Designing a minibinder against an Lrp/AsnC family transcriptional regulator

The site posed a problem of mixed chemistry. Exposed aromatic and aliphatic side chains lay among arginines, acidic residues and stretches of strand backbone, so a binder had to cover nonpolar surface without stranding charges or hydrogen-bonding groups. The target was an Lrp/AsnC family transcriptional regulator, possibly a single domain of it, from an unclassified Phenylobacterium. All structures and binding effects described here were predicted by computation, and none was measured.

Target sequence: MRQSGSRRLSGSGEDALRRVLAGRREGRIRDLPDLSGLDARAVRKRLSVMRHDGTATWSAVFVPAKVGRPVEAISYVKLADPSRAGLRRFEAYCHEDGAVATAALVTGGYDYVLTGYFADVGAARTWQRELSLRPEVARVQQKIIQTRFGHALSGAPWF

Starting 64-residue binder: MSFFEKQFEEVKDLLNEQEQLHLLKIVKFFQQVDDPKGKEIAKEMMLEMKESVESGDPNVFLKQ

A model of the two together, with the target as the first chain:
């Protein structure tokens, strides 16, 4: 392969990207074309490769209370149909509902543990009632979190 | 297309699959915020997240 101008700049462009990623507060993606000599498309492609291979990872953490959702609830869900197809259908629903912040398949008397953030206790109860009415759901037990404390011992959860 | 979905579409190609799922969940959460003040703050947070993705910052903690 011949090195076009963009491809020939790949090594030095990658070094510029690594410096910006290391220094974070001073560099941004939109500044990288000027800093690296790469065009914007080449910059985005390289960042995508680095994020895909795990060299760089993006995530966000925010406080739900700041957007009017200060009530956190944990919901234990028992499925009416715990077959593989039933599990897949319920997990698809969990992915689509913005009220489901996290979901986990668990052992014991319930199948899933969900967490979510709500405007008030009434909103959490309304959501729980609607969840209980889904044909794939046999039972829901909801707990409102009064106090949360501690530090994470593992990496960021993704879902 | 909502404001949140539009911002997601503008940056999704800069994200791997897991990052896209993470941001998309945030989009779905923000779309459900009904409080007008909370919705405006969510829009500001979404723009900060978009800028963070564009700048290549691997972790963002929004303090708004």
């Amino acid at each position: 392969m011949r090195q076009s101008g963009s491809r020939r700049l790949s090594g030095s462009g990658e070094d510029a990207l690594r410096r910006v990623l290391a220094g974070r507060r001073e560099g941004r993606i939109r500044d990288l074309p000027d800093l690296s000599g790469l065009d914007a498309r080449a910059v985005r492609k390289r960042l995508s490769v680095m994020r895909h291979d795990g060299t760089a990872t993006w995530s966000a953490v925010f406080v739900p209370a700041k957007v009017g959702r200060p009530v956190e609830a944990i919901s234990y869900v028992k499925l009416a149909d715990p077959s593989r197809a039933g599990l897949r259908r319920f997990e698809a629903y969990c992915h689509e509902d913005g009220a489901v912040a996290t979901a986990a398949l668990v052992t014991g008397g319930y199948d899933y543990v969900l967490t979510g953030y709500f405007a008030d206790v009434g909103a959490a109860r309304t959501w729980q009632r609607e969840l209980s009415l889904r044909p794939e759901v046999a039972r829901v037990q909801q707990k409102i979190i009064q106090t949360r404390f501690g530090h994470a011992l593992s990496g960021a959860p993704w879902f | 297309m909502s404001f949140f979905e539009k911002q997601f579409e503008e940056v999704k190609d800069l994200l791997n699959e897991q990052e896209q799922l993470h941001l998309l969940k945030i989009v779905k959460f923000f779309q459900q915020v009904d409080d007008p003040k909370g919705k405006e703050i969510a829009k500001e947070m979404m723009l900060e997240m978009k800028e963070s993705v564009e700048s290549g910052d691997p972790n963002v903690f929004l303090k708004q």

In the starting model, the binder's second and third helices lay against target W58, F62 and V67. Binder K25 hydrogen-bonded to the backbone of target C94, H95, D97 and V100, and binder K28 paired with target E96. Each round edited the binder and compared the result with the best design so far, the current lead, which was initially the starting design.

Round 1 tested F29->R, which was predicted to impair binding severely. Binder F29, on the second helix, had packed against target F62, V67, R69, G98 and Y117, whereas the variant could not be placed with confidence. Arginine probably suited this spot poorly because it brought a positive charge into largely nonpolar surroundings, close to target R69.

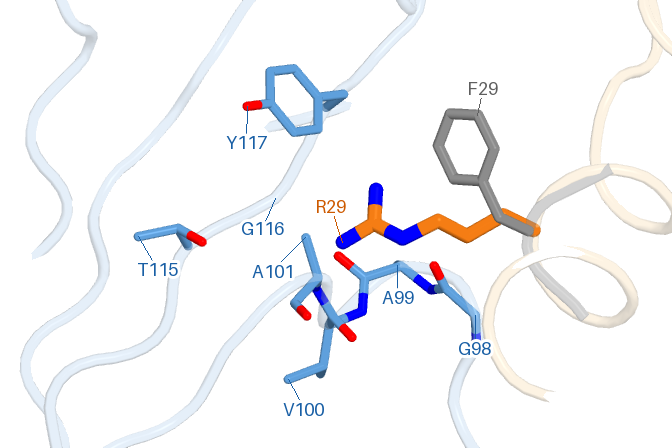
F29->R near target G98, A99 and Y117, with the old side chain in gray, the new one in orange and target residues in blue. Only one of the repeated predictions is pictured each time, with dashes for its possible hydrogen bonds; the text counts only contacts that most of the models share.

In round 2, I26->S + F29->S + Q32->H + V33->Y greatly reduced predicted binding. No reliable complex emerged. Binder I26 and F29 had covered target F62, binder Q32 had hydrogen-bonded to target R69, D97 and A99, and binder V33 had touched target V67. The small, polar serines plausibly left nonpolar surface uncovered, although no edit could be blamed individually.

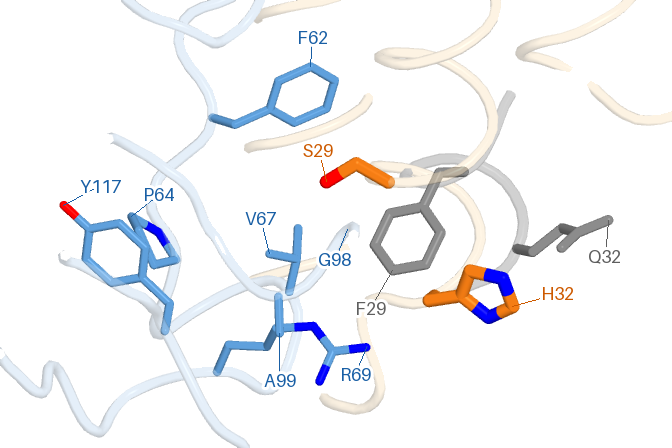
F29->S and Q32->H among target F62, V67, R69, G98, A99 and Y117.

The round 3 edit, M49->I, underperformed in silico. From the third helix, methionine had reached target W58, A60 and F62, but isoleucine reached only W58 and A60. The shorter, branched side chain seemingly filled this space less well.

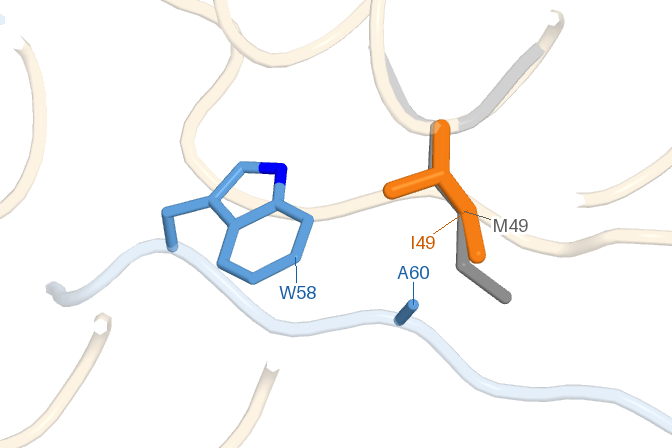
M49->I beside target W58 and A60.

K28->H + I41->E + L62->F, in round 4, was predicted to be harmful. Histidine, usually neutral, stayed against target E96 but lost the lysine's salt bridge. Glutamate at binder position 41 kept target V67 and lost K66, while the new phenylalanine on the binder's strand only grazed target E26. New contacts elsewhere, with target R51 and I29, apparently did not compensate.

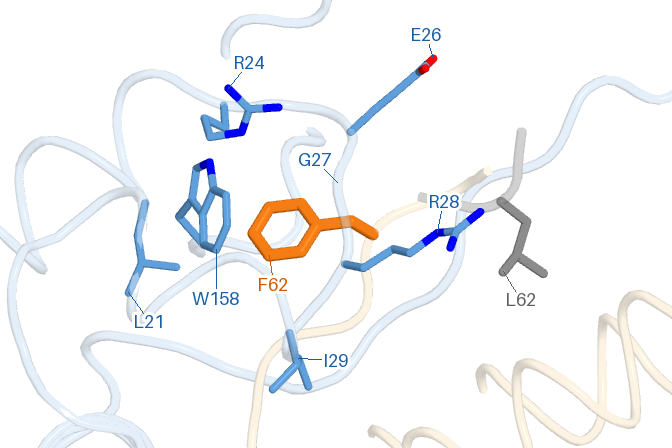
L62->F near target L21, R24, E26 and I29.

Predicted binding was reduced by V33->A in round 5. Valine, in the loop after the second helix, had packed against target V67. Alanine only brushed V67 and R69, and the binder shifted on the target. Polar contacts appeared elsewhere, but the result suggested that the valine's extra nonpolar bulk was worth more.

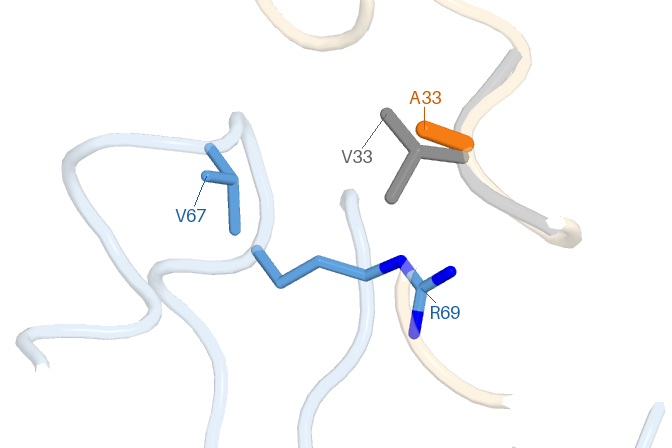
V33->A beside target V67 and R69.

Round 6 combined D34->E + M49->F + F61->I and was predicted to improve binding. The longer glutamate formed a salt bridge with target R69 that aspartate had not made. Phenylalanine preserved the methionine's contacts with target W58, A60 and F62. Binder position 61, previously without a lasting contact, now formed a backbone hydrogen bond with target T57, as expected when strands pair. The binder also shifted, bringing its E19 to target R51 and its D57 and P58 to target I29. The credit could not be divided, and all three edits entered the current lead.

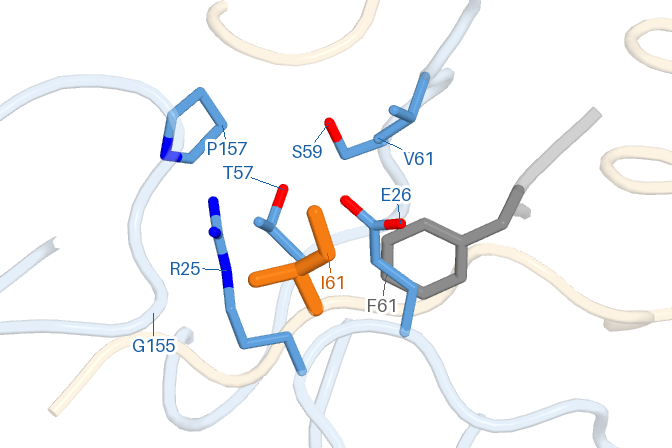
F61->I near target E26, T57, S59 and V61.

With K63->N, round 7 outperformed the current lead in silico. Lysine, just past the binder's strand, had offered only a backbone hydrogen bond to target T55. Asparagine retained it, added hydrogen bonds to target T57 and the G54 backbone, and packed against T55 and A56. Its short amide probably helped fasten the end of the strand. Binder E48 and D57 also gained salt bridges with target R28, while binder L15 and H22 left target W58. The edit was carried forward.

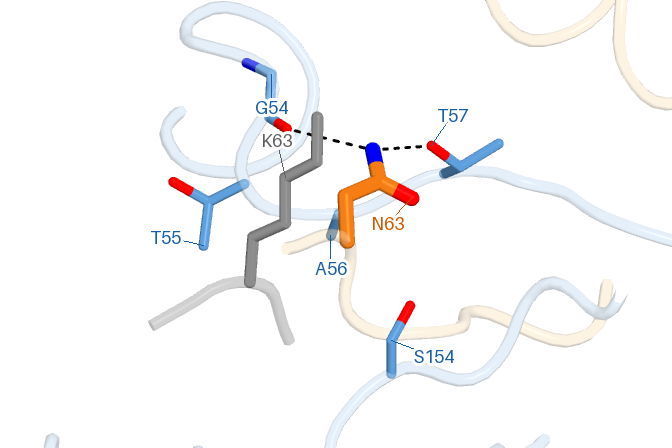
K63->N beside target G54, T55, A56 and T57.

Round 8, E19->D + G38->A + A42->V + E48->R, was predicted to be very harmful. The binder's position became uncertain, so only the former contacts offered clues. Binder E19 had paired with target R51 and hydrogen-bonded to the W58 backbone, which a shorter aspartate might not manage. Binder E48 had paired with target R28, which an arginine would tend to repel. The other edits added bulk where the third helix just met target V67.

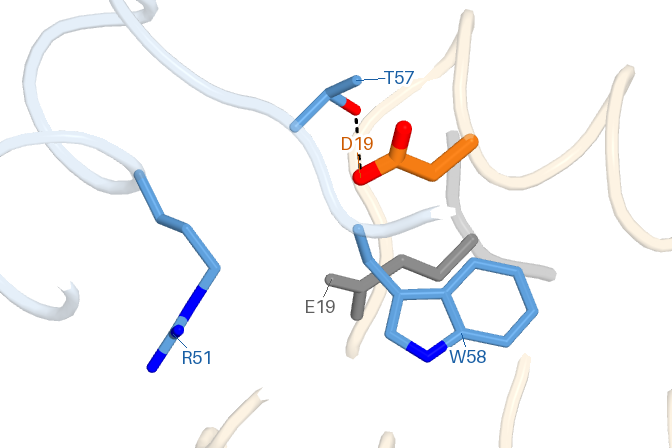
E19->D near target R51, T57 and W58.

In round 9, E34->D + A42->V + L62->N + Q64->R underperformed by a wide margin in silico, again without a trustworthy complex. The edits shortened the partner of target R69, enlarged a side chain beside target V67, made polar a leucine that had rested on target L21 and A22, and put a charge where glutamine had met target S154. Both designs containing A42->V had now fared badly, but it was never tested alone.

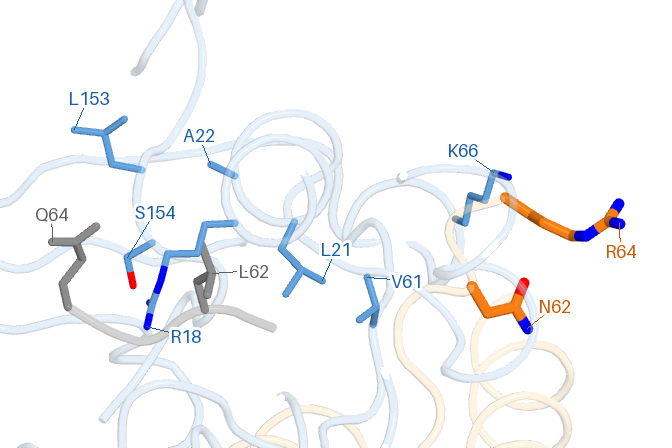
L62->N and Q64->R with target R18, L21, A22 and S154.

V60->I left predicted binding essentially unchanged in round 10. Valine, on the binder's strand, had packed against target I29 and shared a backbone hydrogen bond with G27. Isoleucine instead lay against target L47, A56, T57 and W58. The exchange appeared roughly even, and the edit was not kept.

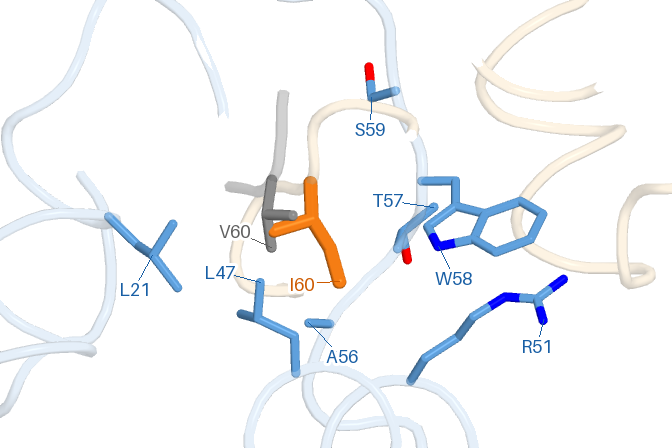
V60->I among target L47, A56, T57 and W58.

For round 11, N16->H + E48->I + I61->K + Q64->R, predicted binding was sharply reduced. Histidine met target R51 more fully than asparagine had, but isoleucine gave up the salt bridge with target R28 and arginine lost target S154. Lysine kept the backbone bond to target T57 without the isoleucine's packing on E26, T57 and S59. Binder D57 also lost target R28, so the decline may have reflected several losses along this side of the interface.

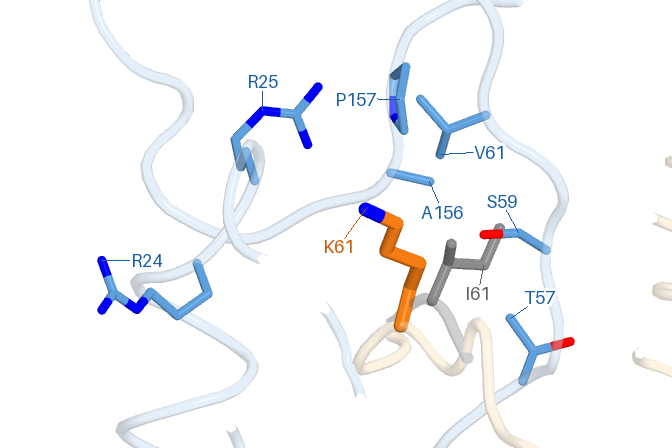
I61->K near target R24, R25, T57 and S59.

N16->P alone, in round 12, was predicted to impair binding substantially. Both residues, in the loop before the second helix, made only glancing contact with target R51, which did not explain so large a change. Proline restricts the backbone and may have repositioned its neighbours. Binder L14 lost its hydrogen bond to target R51, and binder E48 and F49 lost target R28 and S59, respectively, although some packing on target W58 and T57 was gained.

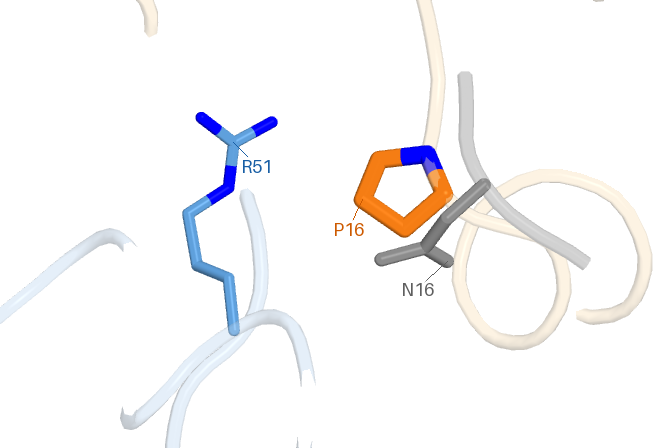
N16->P beside target R51.

Round 13 tested N16->P + I41->K + V60->I, which fell far short of the current lead in silico. Proline made no lasting contact, and lysine touched target V67 as isoleucine had. Binder I60 lay on target W58 and S59, giving up the valine's contacts with G27 and I29. The salt bridges from binder E34 and E48 disappeared too. Since the proline alone had been very costly, the lysine's effect remained unclear.

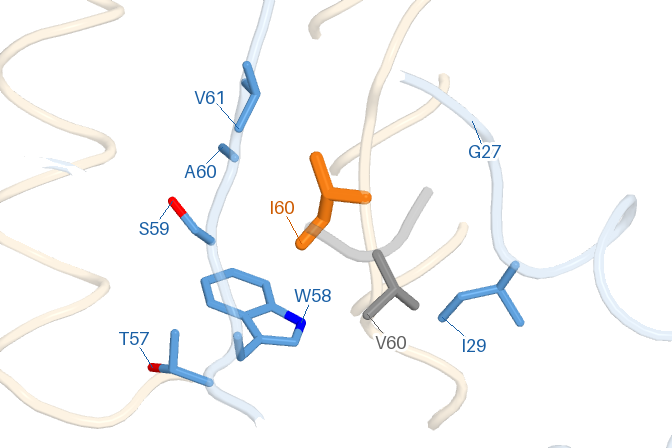
V60->I near target G27, I29, W58 and S59.

In round 14, I26->A + V60->Y + L62->K was predicted to be strongly harmful. Alanine kept target F62 but lost A60. Tyrosine only skimmed target I29 and the stretch from T57 to V61, without the backbone bond to G27. Lysine left target L21 and A22 and formed a backbone bond with T57, a partner previously held by binder I61. Together with a shift of the binder and lost bonds from its D57 to target R28 and R30, this suggested that the strand had slipped out of register.

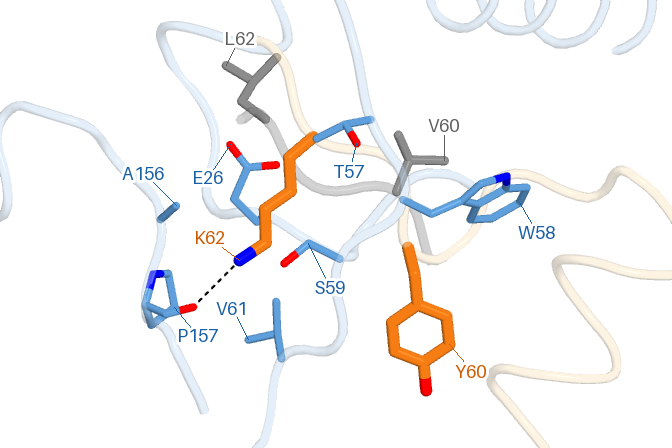
L62->K and V60->Y along target T57, W58, S59 and V61.

The round 15 edit, F29->Y, reduced predicted binding. The ring still packed against target F62, R69 and G98 but no longer against Y117. Despite new polar contacts elsewhere, the added hydroxyl seemed a poor fit, consistent with round 1 in suggesting a preference for a wholly nonpolar side chain.

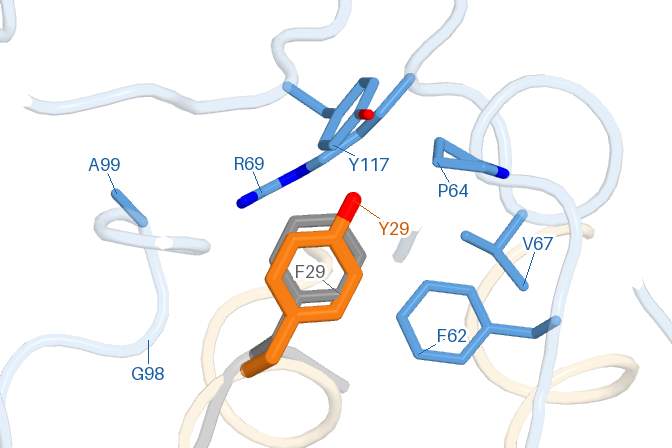
F29->Y among target F62, R69, G98 and Y117.

N16->P + M45->I + P58->L + V60->I was predicted to be helpful in round 16. Proline now packed against target R51 and H52. Binder I45 kept target F62 but lost V67, and binder L58 preserved the former proline's contacts with target I29 and W58. Binder I60 held the backbone bond to target G27 and the packing on I29 while also reaching L47, R51 and T57. Binder L15 and L23 gained target W58, though binder L14 and E48 lost their bonds as in round 12. Given that N16->P alone had been very harmful in silico and V60->I neutral, the gain evidently depended on the other edits or on the combination. All four joined the current lead.

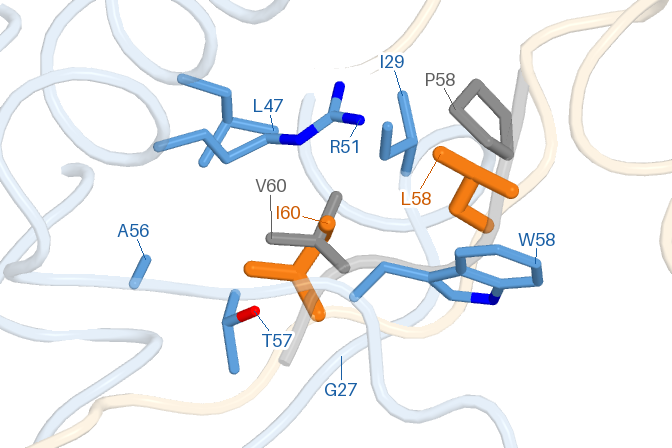
V60->I and P58->L with target G27, I29, L47, R51 and W58.

Round 17, D57->Y + L58->Y + I61->M, was predicted to impair binding greatly. Binder Y57 rested on target G27 and R28 but could not replace the aspartate's salt bridges with R28 and R30. Binder Y58 packed broadly, but its backbone bond moved from target I29 to G27, which binder I60 lost. Methionine made only faint contacts and lacked the backbone bond to target T57. The added packing apparently could not offset the disrupted charge and strand pairing.

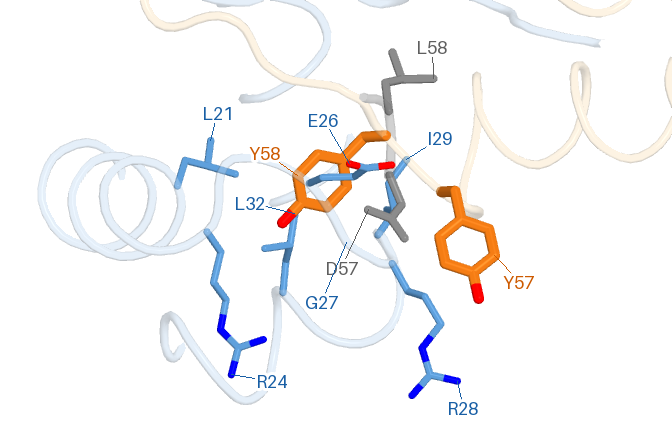
L58->Y and D57->Y near target L21, E26, G27, R28 and I29.

The best design overall came from round 16. It carried N16->P + D34->E + M45->I + M49->F + P58->L + V60->I + F61->I + K63->N, had a confidently modelled interface, and far outperformed the starting design in silico.

Its sequence: MSFFEKQFEEVKDLLPEQEQLHLLKIVKFFQQVEDPKGKEIAKEIMLEFKESVESGDLNIILNQ

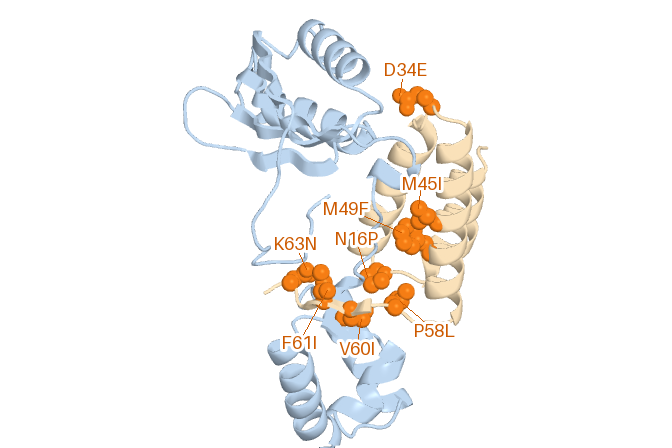
The whole final complex, with the target in pale blue, the binder in pale orange and side chains that differ from the start as orange spheres.

The predictions favored nonpolar cover for target W58, A60, F62 and V67. Single edits supported phenylalanine at binder position 29, valine over alanine at 33, and methionine over isoleucine at 49, where phenylalanine also served. Binder L15, L23, I26, F30, I41 and I45 completed that surface.

They also favored a binder strand paired with target backbone on both sides, around G27 and T57. This strand and its flanks carried aliphatic side chains at binder positions 58, 60, 61 and 62, and asparagine at 63, the only edit predicted to help on its own. Around these cores, acidic binder residues E19, E34 and D57 met target R51, R69 and the R28 and R30 pair, respectively, while binder K28 met target E96. Binder K25 and Q32 hydrogen-bonded around target D97. None of these charged or polar partners was tested in isolation.

The predictions disfavored charge or a hydroxyl at binder position 29, smaller side chains over the nonpolar patch and, on the evidence of combined edits only, tyrosines or lysines in and beside the strand. Proline at binder position 16 was favored only together with the other round 16 edits.